# Side-chain replacements in a minibinder for a YokE-like PH domain protein

The target is a YokE-like PH domain-containing protein from an unclassified Candidatus Epulonipiscium, possibly just one domain of it: MLDWDRLINYTMDQVEDETIRGGRVLYGRELYTRGIDRMLDRNEEALYLTKNNVGDAYLITTKGMIVFTRNSRRELYYDFYRDQISFIDFQSRCGRFDSDVEIIIEFNRNSRFVISIDMYYENIAKDIYYYFRDIKDRQYNNHRSYDRF

The starting binder has 84 residues and four helices: MSAEQKKLKKNNKFAKYLKKYLNGEIDIDLFVFIIFKAIQYILKLIEDNKDDPEVVKELEELANFFKKILAPLKEEAEKLRAQQ

The predicted pose of the binder on its target:
Amino acid sequence: MLDWDRLINYTMDQVEDETIRGGRVLYGRELYTRGIDRMLDRNEEALYLTKNNVGDAYLITTKGMIVFTRNSRRELYYDFYRDQISFIDFQSRCGRFDSDVEIIIEFNRNSRFVISIDMYYENIAKDIYYYFRDIKDRQYNNHRSYDRF
Amino acid sequence: MSAEQKKLKKNNKFAKYLKKYLNGEIDIDLFVFIIFKAIQYILKLIEDNKDDPEVVKELEELANFFKKILAPLKEEAEKLRAQQ
Repeated sequence: MLDWDRLINYTMDQVEDETIRGGRVLYGRELYTRGIDRMLDRNEEALYLTKNNVGDAYLITTKGMIVFTRNSRRELYYDFYRDQISFIDFQSRCGRFDSDVEIIIEFNRNSRFVISIDMYYENIAKDIYYYFRDIKDRQYNNHRSYDRF
Repeated sequence: MSAEQKKLKKNNKFAKYLKKYLNGEIDIDLFVFIIFKAIQYILKLIEDNKDDPEVVKELEELANFFKKILAPLKEEAEKLRAQQ
């Protein structure tokens, strides 16, 4: 017979080890308690911060996306004015045991990112996807408006 | 109080998270997230033990316990998010 206290402790150990470290999306007031404004231009606002399970973080702003890679300890900045979004997609992984949503974004052909977010944040992840899609559409329309350059 | 609730002792790690939530040390969004992930992990354990019906039954009872706690908290958390 199973002891519920042991099952709960085992379950909480796995949840704590795997989940609290990543898969969350920070937005609104939670963003500005972390000193993020020091990394932004004066007319740039932070919108979302998400971290994956391997320690890469994605800071999405009104001007672009900053990628913090754990291995290189580098900040990679993608500016929506200078860096074209070549591909954007949203995928739900409806597994019985793991439920993630993924935002797939490419800047130019060689800069592909998979932003994995826990299903708990699915509505916020859709907001992020629509934001990127709107940016991509505006970038396309600006190119079609050739006389603006 | 259900028989499943009477099986739960005060000193396990979930009880610690519940106390933190009630004391305001963690917010409702994080607490709901923890419960949601616990349910997902229990469902994984059910699949891993599908050949042992007694284990599956106990795990399903535990998952249902967490689901009963989650539902009203998730509704409250979404209501608070909508006010932002």

The site includes the target's N-terminal helical stretch, with Trp4, Leu7, Ile8, Met12 and Glu16, and a mixed aromatic and charged surface around Arg24, Asp118 and Tyr120. Every structure and effect described here comes from computer prediction, and none is measured. Replacements are always in the binder, and each candidate is built on and compared with the best design so far.

## Candidate 1

Problem: Glu4→Pro changes a residue that grazes target Trp4, and Leu62→Lys one that packs against target Trp4, Leu7 and Ile8. What happens?

Solution: Predicted binding is reduced, and the starting design stays. The complex cannot be modelled with confidence, so the new contacts are unknown. A charge probably suits this hydrophobic patch poorly, though proline may also disturb helix 1.

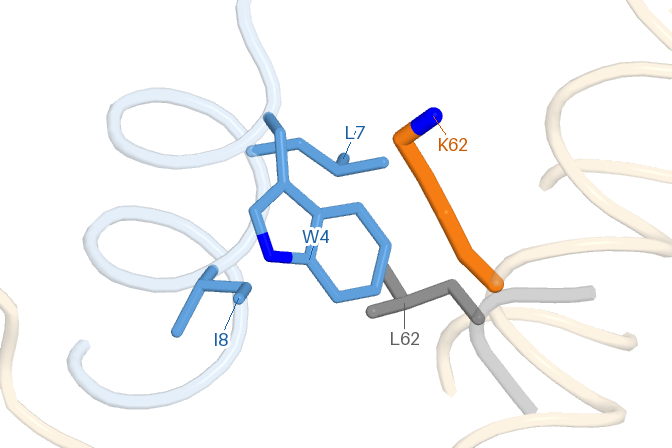
Leu62→Lys beside target Trp4, Leu7 and Ile8, with the old side chain gray, the new one orange and target residues blue. These views use one predicted model apiece and draw its polar contacts as dashes; a bond that most other predictions lack is treated as absent in the text.

## Candidate 2

Problem: Tyr17 packs on target Met12 and Glu16 and hydrogen-bonds to the latter, while Glu61 brushes target Trp4. What do Tyr17→Trp and Glu61→Asp do?

Solution: Predicted binding is essentially unchanged, and neither is kept. Trp17 reproduces the tyrosine's contacts, and Asp61 packs on target Trp4. Another large ring with a hydrogen-bond donor appears able to fill position 17.

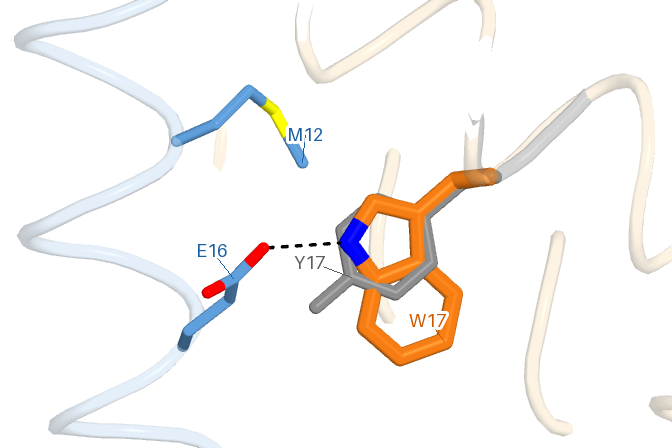
Tyr17→Trp near target Met12 and Glu16, with the old binder overlaid on the new pose.

## Candidate 3

Problem: In helix 4, Phe65 rests on target Trp4, and Arg81 only skims target Tyr27 and Ile124. How do Phe65→Val and Arg81→Tyr fare?

Solution: The pair is expected to enhance affinity greatly, and both are carried forward. Val65 still meets target Trp4. Tyr81 packs on target Tyr27, Tyr48, Ile124 and Asp127, hydrogen-bonding to Tyr48 and Asp127. A rigid ring with a polar tip plausibly suits this mixed surface, although valine's share is not isolated.

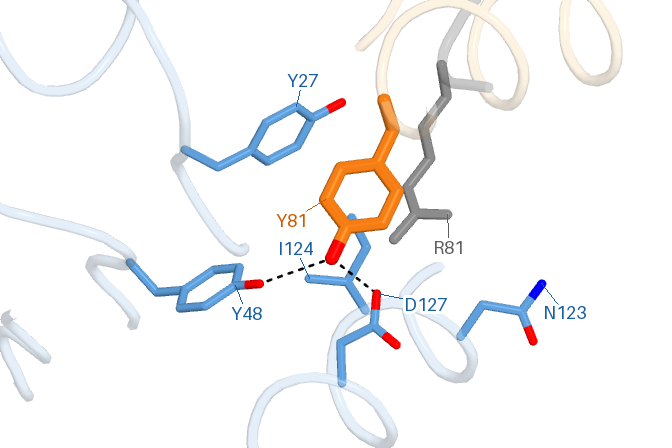
Arg81→Tyr among target Tyr27, Tyr48, Ile124 and Asp127.

## Candidate 4

Problem: Loop residue Asp27 lies near the like charge of target Glu30, and Phe36 in helix 3 packs on target Tyr120. What follows from Asp27→Glu and Phe36→Tyr?

Solution: Predicted binding is improved, and both join the best design so far. Glu27 packs against target Glu30, and Tyr36 keeps the Tyr120 contact. The longer acid may place its charge more comfortably, but binder Asp29 now nears that same target glutamate, so the contacts offer no clear explanation.

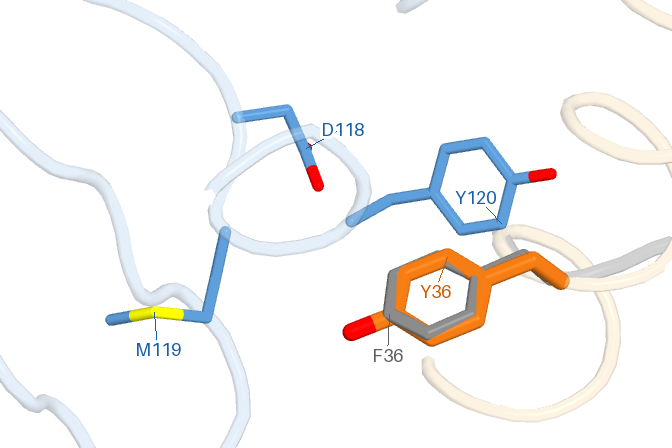
Phe36→Tyr beside target Asp118, Met119 and Tyr120.

## Candidate 5

Problem: Ala77 hardly reaches target Tyr27 and Tyr120. Tyr81 packs on target Tyr27 and Ile124 and hydrogen-bonds to Tyr48 and Asp127. What is the effect of Ala77→Glu with Tyr81→Lys?

Solution: Expected affinity falls sharply, so both are dropped. Lys81 retains only the target Tyr27 contact. Glu77 hydrogen-bonds to target Tyr120 but sits near Glu30. Lost ring contacts and charge repulsion could both contribute.

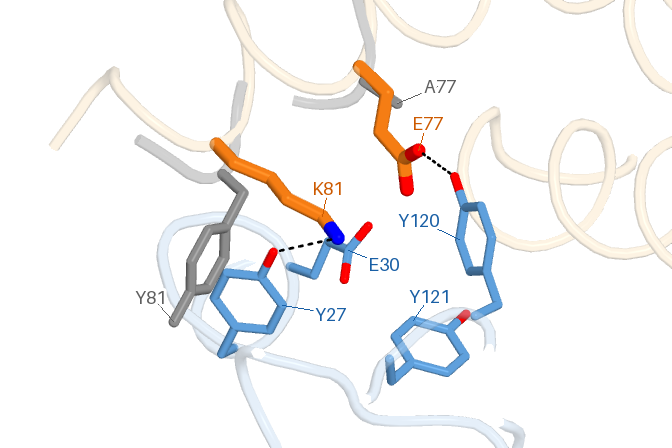
Tyr81→Lys and Ala77→Glu near target Tyr27, Glu30 and Tyr120, with the old binder overlaid on the new pose.

## Candidate 6

Problem: Tyr36 leans on target Tyr120, and Leu62 on target Trp4, Leu7 and Ile8. How does the binder respond to Tyr36→Lys and Leu62→Pro?

Solution: Predicted binding is greatly reduced, and the pair is discarded. Lys36 keeps its contact and adds a salt bridge to target Asp118, while Pro62 loses target Ile8. Proline lacks a backbone amide hydrogen and may distort helix 4. Losing the ring at 36 may also matter.

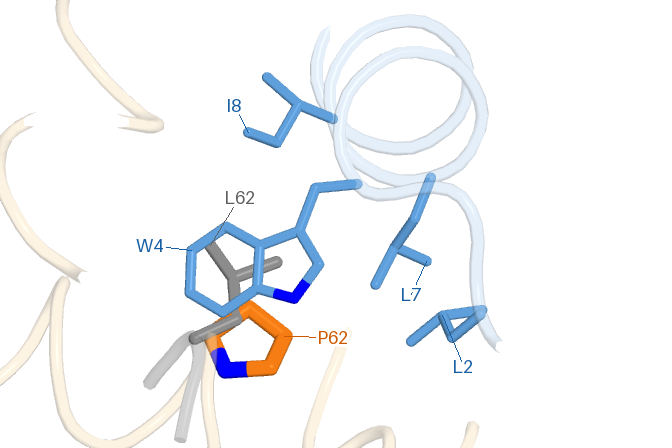
Leu62→Pro against target Trp4, Leu7 and Ile8.

## Candidate 7

Problem: Tyr17→Met replaces the ring on target Met12 and Glu16. Ala38→Pro alters a helix 3 residue in faint contact with target Thr11, Met12 and Val15. What results?

Solution: These replacements are expected to reduce affinity substantially and are not kept. Met17 merely grazes target Met12 and loses the Glu16 hydrogen bond. Pro38 packs on target Thr11 and Val15, but probably strains its own helix.

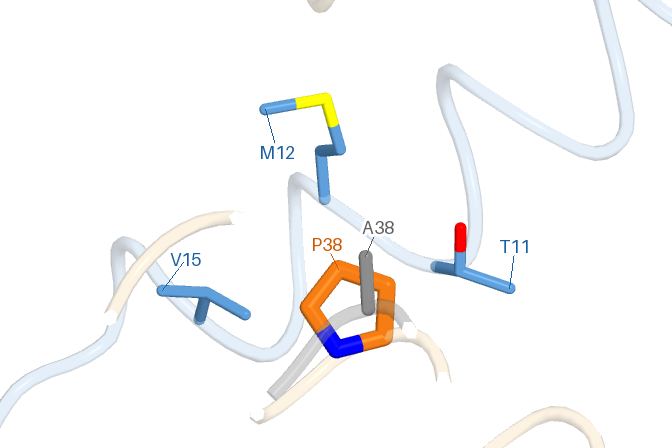
Ala38→Pro facing target Thr11, Met12 and Val15.

## Candidate 8

Problem: Tyr41 packs on target Tyr10, Thr11 and Gln14 and hydrogen-bonds to Tyr10. Leu70, in helix 4, has no stable target contact. What do Tyr41→Phe and Leu70→Tyr bring?

Solution: Predicted binding is improved, and this becomes the best design so far. Phe41 preserves the packing without the hydrogen bond, which seems dispensable. Tyr70 reaches target Tyr120, and binder Ile42 now meets target Thr11. The added packing may explain the gain.

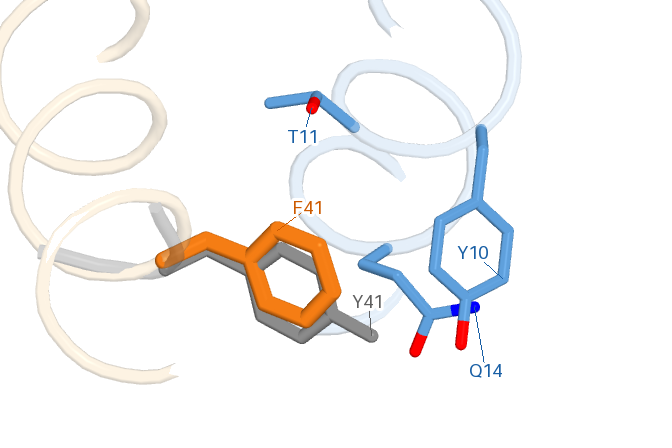
Tyr41→Phe beside target Tyr10, Thr11 and Gln14.

## Candidate 9

Problem: Phe14 in helix 2 contacts target Met12, and Leu30 in helix 3 contacts target Arg24. What comes of Phe14→Asp and Leu30→Val?

Solution: A large drop in affinity is predicted, and neither is retained. Asp14 has no lasting target contact, and Val30 only brushes target Arg24 and Glu30. A small acid is probably a poor partner for methionine, and valine may fit less well than leucine along the arginine.

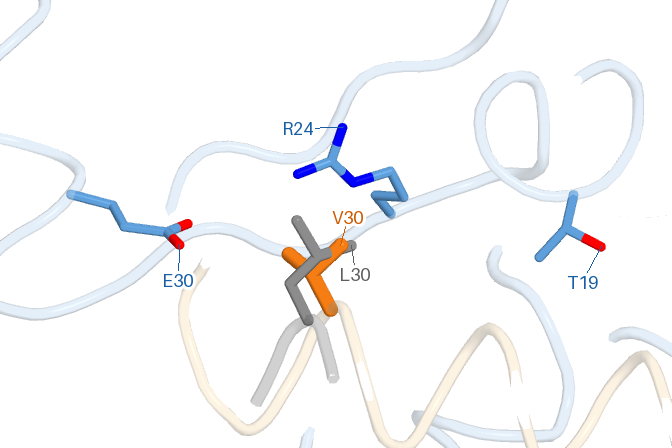
Leu30→Val near target Thr19, Arg24 and Glu30.

## Candidate 10

Problem: Tyr36 packs on target Tyr120. Glu58, in helix 4, touches target Met1 and Leu2 and hydrogen-bonds to the Leu2 backbone. How do Tyr36→Arg and Glu58→Val compare?

Solution: Predicted binding is reduced, so both are set aside. Arg36 forms a salt bridge with target Asp118 and packs on Met119 and Tyr120. Val58 keeps only its target Leu2 packing, while binder Asp29 loses its salt bridge to target Arg24 and binder Tyr70 leaves target Tyr120. These losses may outweigh the new charge pair.

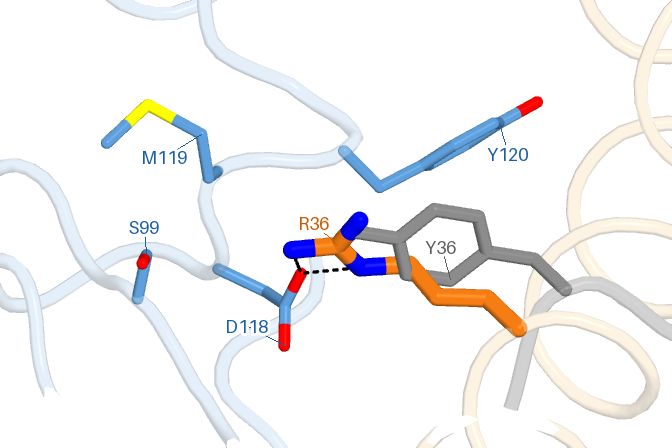
Tyr36→Arg beside target Asp118, Met119 and Tyr120.

## Candidate 11

Problem: Phe14 sits on target Met12, and Phe41 on target Tyr10, Thr11 and Gln14. What happens with Phe14→Trp and Phe41→Val?

Solution: Expected affinity stays about level, and the best design so far stands. Trp14 maintains the target Met12 contact. Val41 gives up target Tyr10 but holds Thr11 and Gln14. Position 41 seems to tolerate a smaller side chain, unless tryptophan offsets a loss.

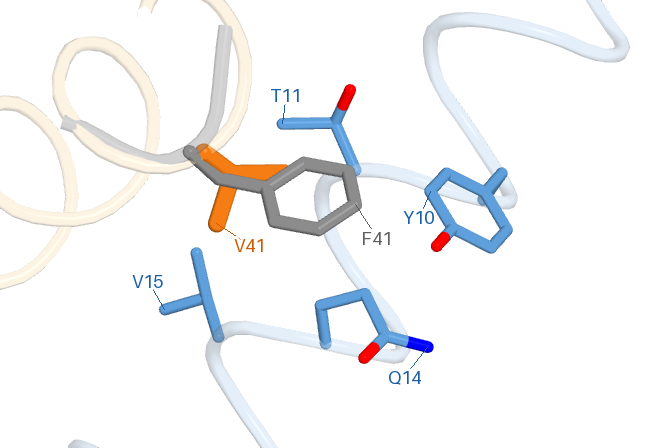
Phe41→Val near target Tyr10, Thr11 and Gln14.

## Candidate 12

Problem: Lys44, in helix 3, packs on target Phe97. Tyr81 engages target Tyr27, Tyr48, Ile124 and Asp127. What do Lys44→Tyr and Tyr81→Val do?

Solution: Predicted binding is much reduced, and both are rejected. Tyr44 shifts to target Arg96, and Val81 touches only target Tyr27. Valine has neither tyrosine's reach nor its hydroxyl, a likely source of the decline.

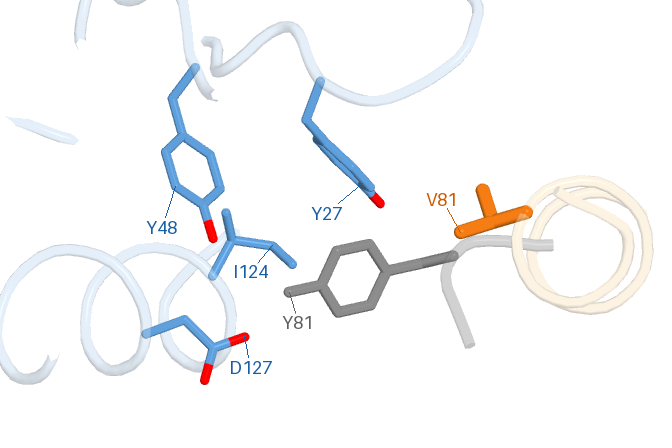
Tyr81→Val beside target Tyr27, Tyr48, Ile124 and Asp127.

## Candidate 13

Problem: Tyr17 contacts target Met12 and Glu16, and Lys74 in helix 4 lies against target Tyr120. What is the effect of Tyr17→Gln with Lys74→Phe?

Solution: The pair is expected to reduce affinity and is left behind. Phe74 still packs on target Tyr120, but Gln17 scarcely touches target Met12 and loses Glu16. A flexible amide appears to be a poor substitute for the ring.

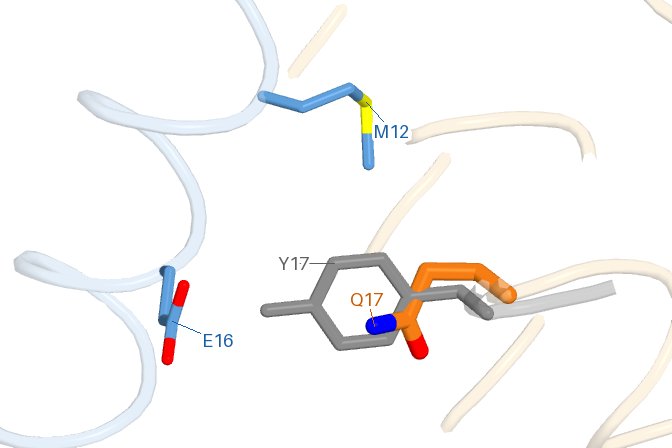
Tyr17→Gln near target Met12 and Glu16.

## Candidate 14

Problem: Leu30 packs on target Arg24, while Ala77 just grazes target Tyr27. How do Leu30→Trp and Ala77→Trp fare?

Solution: Predicted binding is strongly reduced, and neither is adopted. Trp77 hydrogen-bonds to target Tyr27 and packs on Tyr120 and Ile124. However, Trp30 makes little contact with target Arg24, and binder Asp29 loses its bonds to target Arg24 and Tyr27. The bulky rings may disrupt the local fit.

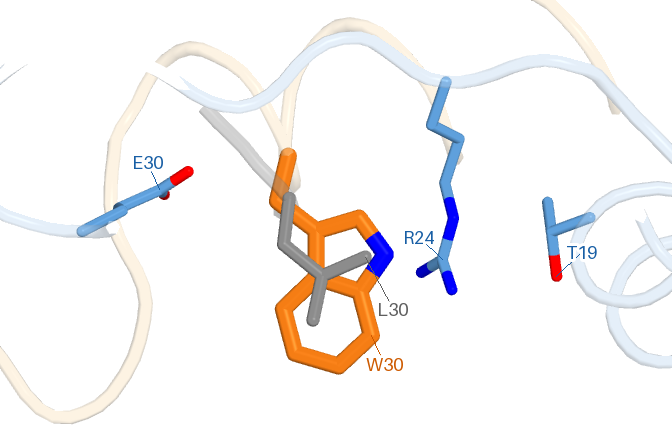
Leu30→Trp near target Thr19, Arg24 and Glu30.

## Candidate 15

Problem: Phe41→Leu changes the ring on target Tyr10, Thr11 and Gln14. Tyr81→Arg changes the one on target Tyr27, Tyr48, Ile124 and Asp127. What follows?

Solution: Expected affinity drops steeply, and both are discarded. Leu41 loses target Tyr10. Arg81 packs on target Tyr27 and Ile124 but bonds to neither Tyr48 nor Asp127. Since valine loses the same contact at 41 in candidate 11 with little apparent cost, position 81 is the likelier cause.

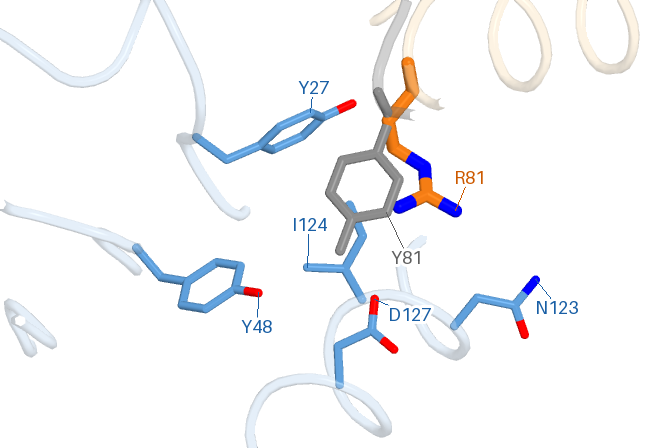
Tyr81→Arg among target Tyr27, Tyr48, Ile124 and Asp127.

## Candidate 16

Problem: Lys7 in helix 1 packs on target Trp4. Asp29 in helix 3 forms a salt bridge with target Arg24 and hydrogen bonds with Tyr27 and Tyr121, despite nearby Glu30. What do Lys7→Ile and Asp29→Leu produce?

Solution: They are expected to reduce affinity markedly and are not carried forward. Ile7 leaves target Trp4 and just brushes Ile8. Leu29 packs on target Tyr27 and Glu30 but cannot form the polar network, which probably matters more than the repulsion removed.

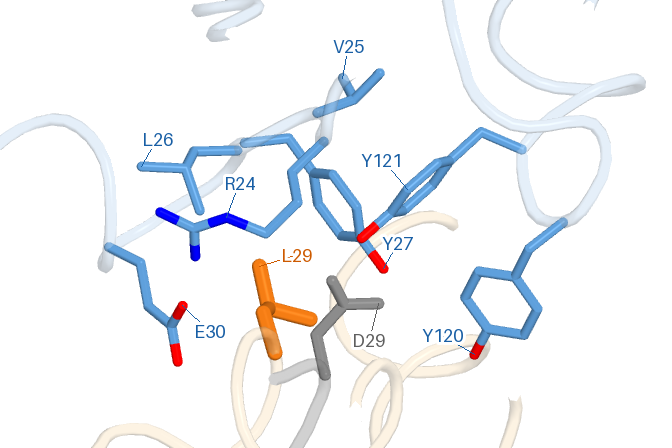
Asp29→Leu among target Arg24, Tyr27, Glu30 and Tyr121.

## Candidate 17

Problem: Tyr17 packs on target Met12 and Glu16, hydrogen-bonding to Glu16. Phe33 in helix 3 spans target Arg24, Asp118, Tyr120 and Tyr121. What results from Tyr17→Ser and Phe33→Val?

Solution: Predicted binding is far weaker, so the best design so far remains. Ser17 keeps the hydrogen bond but loses the packing. Val33 touches target Thr19, Tyr120 and Tyr121 but no longer Arg24 or Asp118. Both smaller side chains probably leave gaps.

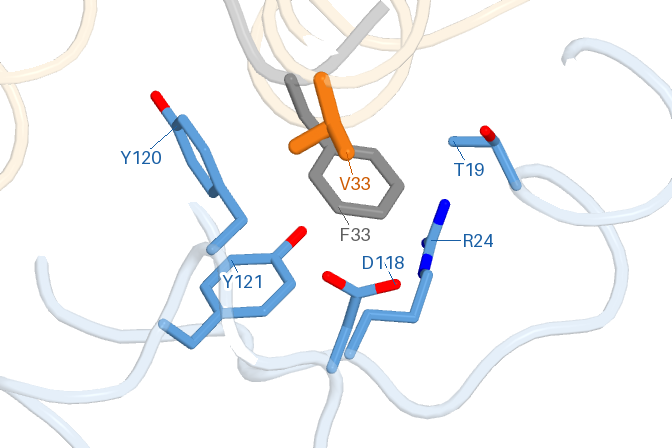
Phe33→Val among target Thr19, Arg24, Asp118, Tyr120 and Tyr121.

## The overall best design

Candidate 8 is the overall best, with a confidently modelled interface and predicted binding far above that of the start. It carries Asp27→Glu, Phe36→Tyr, Tyr41→Phe, Phe65→Val, Leu70→Tyr and Arg81→Tyr.

Its sequence is: MSAEQKKLKKNNKFAKYLKKYLNGEIEIDLFVFIIYKAIQFILKLIEDNKDDPEVVKELEELANVFKKIYAPLKEEAEKLYAQQ

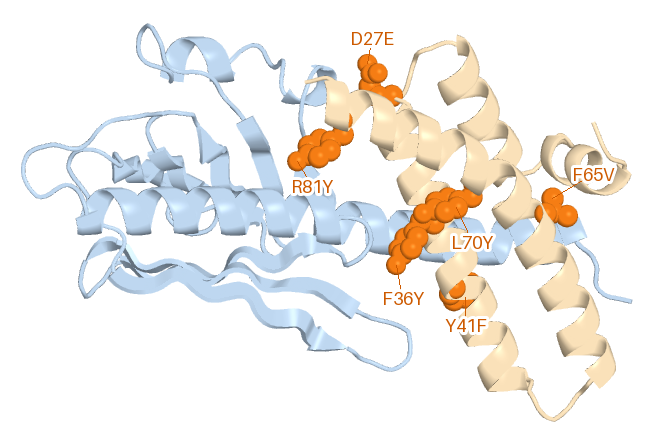
The final complex, with the target pale blue, the binder pale orange and side chains that differ from the start as orange spheres.

## What this target wants from a binder

Because replacements come in pairs, preferences at single positions are inferences. The predictions most consistently favor tyrosine at binder position 81, where it packs on target Tyr27 and Ile124 and hydrogen-bonds to Tyr48 and Asp127. They also favor large aromatic side chains at 14 and 17 over target Met12, with a donor at 17 for target Glu16.

Around target Tyr120, the favored designs have rings at binder positions 33, 36 and 70. Nearby, Asp29 supplies polar bonds and Leu30 packs on target Arg24. Leu62 covers the target's hydrophobic Trp4, Leu7 and Ile8 patch, while positions 41 and 65 seem able to take smaller hydrophobic residues.

The predictions disfavor prolines within helices, lysine at 62, glutamate or tryptophan at 77, and trading the rings at 14, 17, 33, 36 or 81 for small or flexible side chains, even when a salt bridge is gained.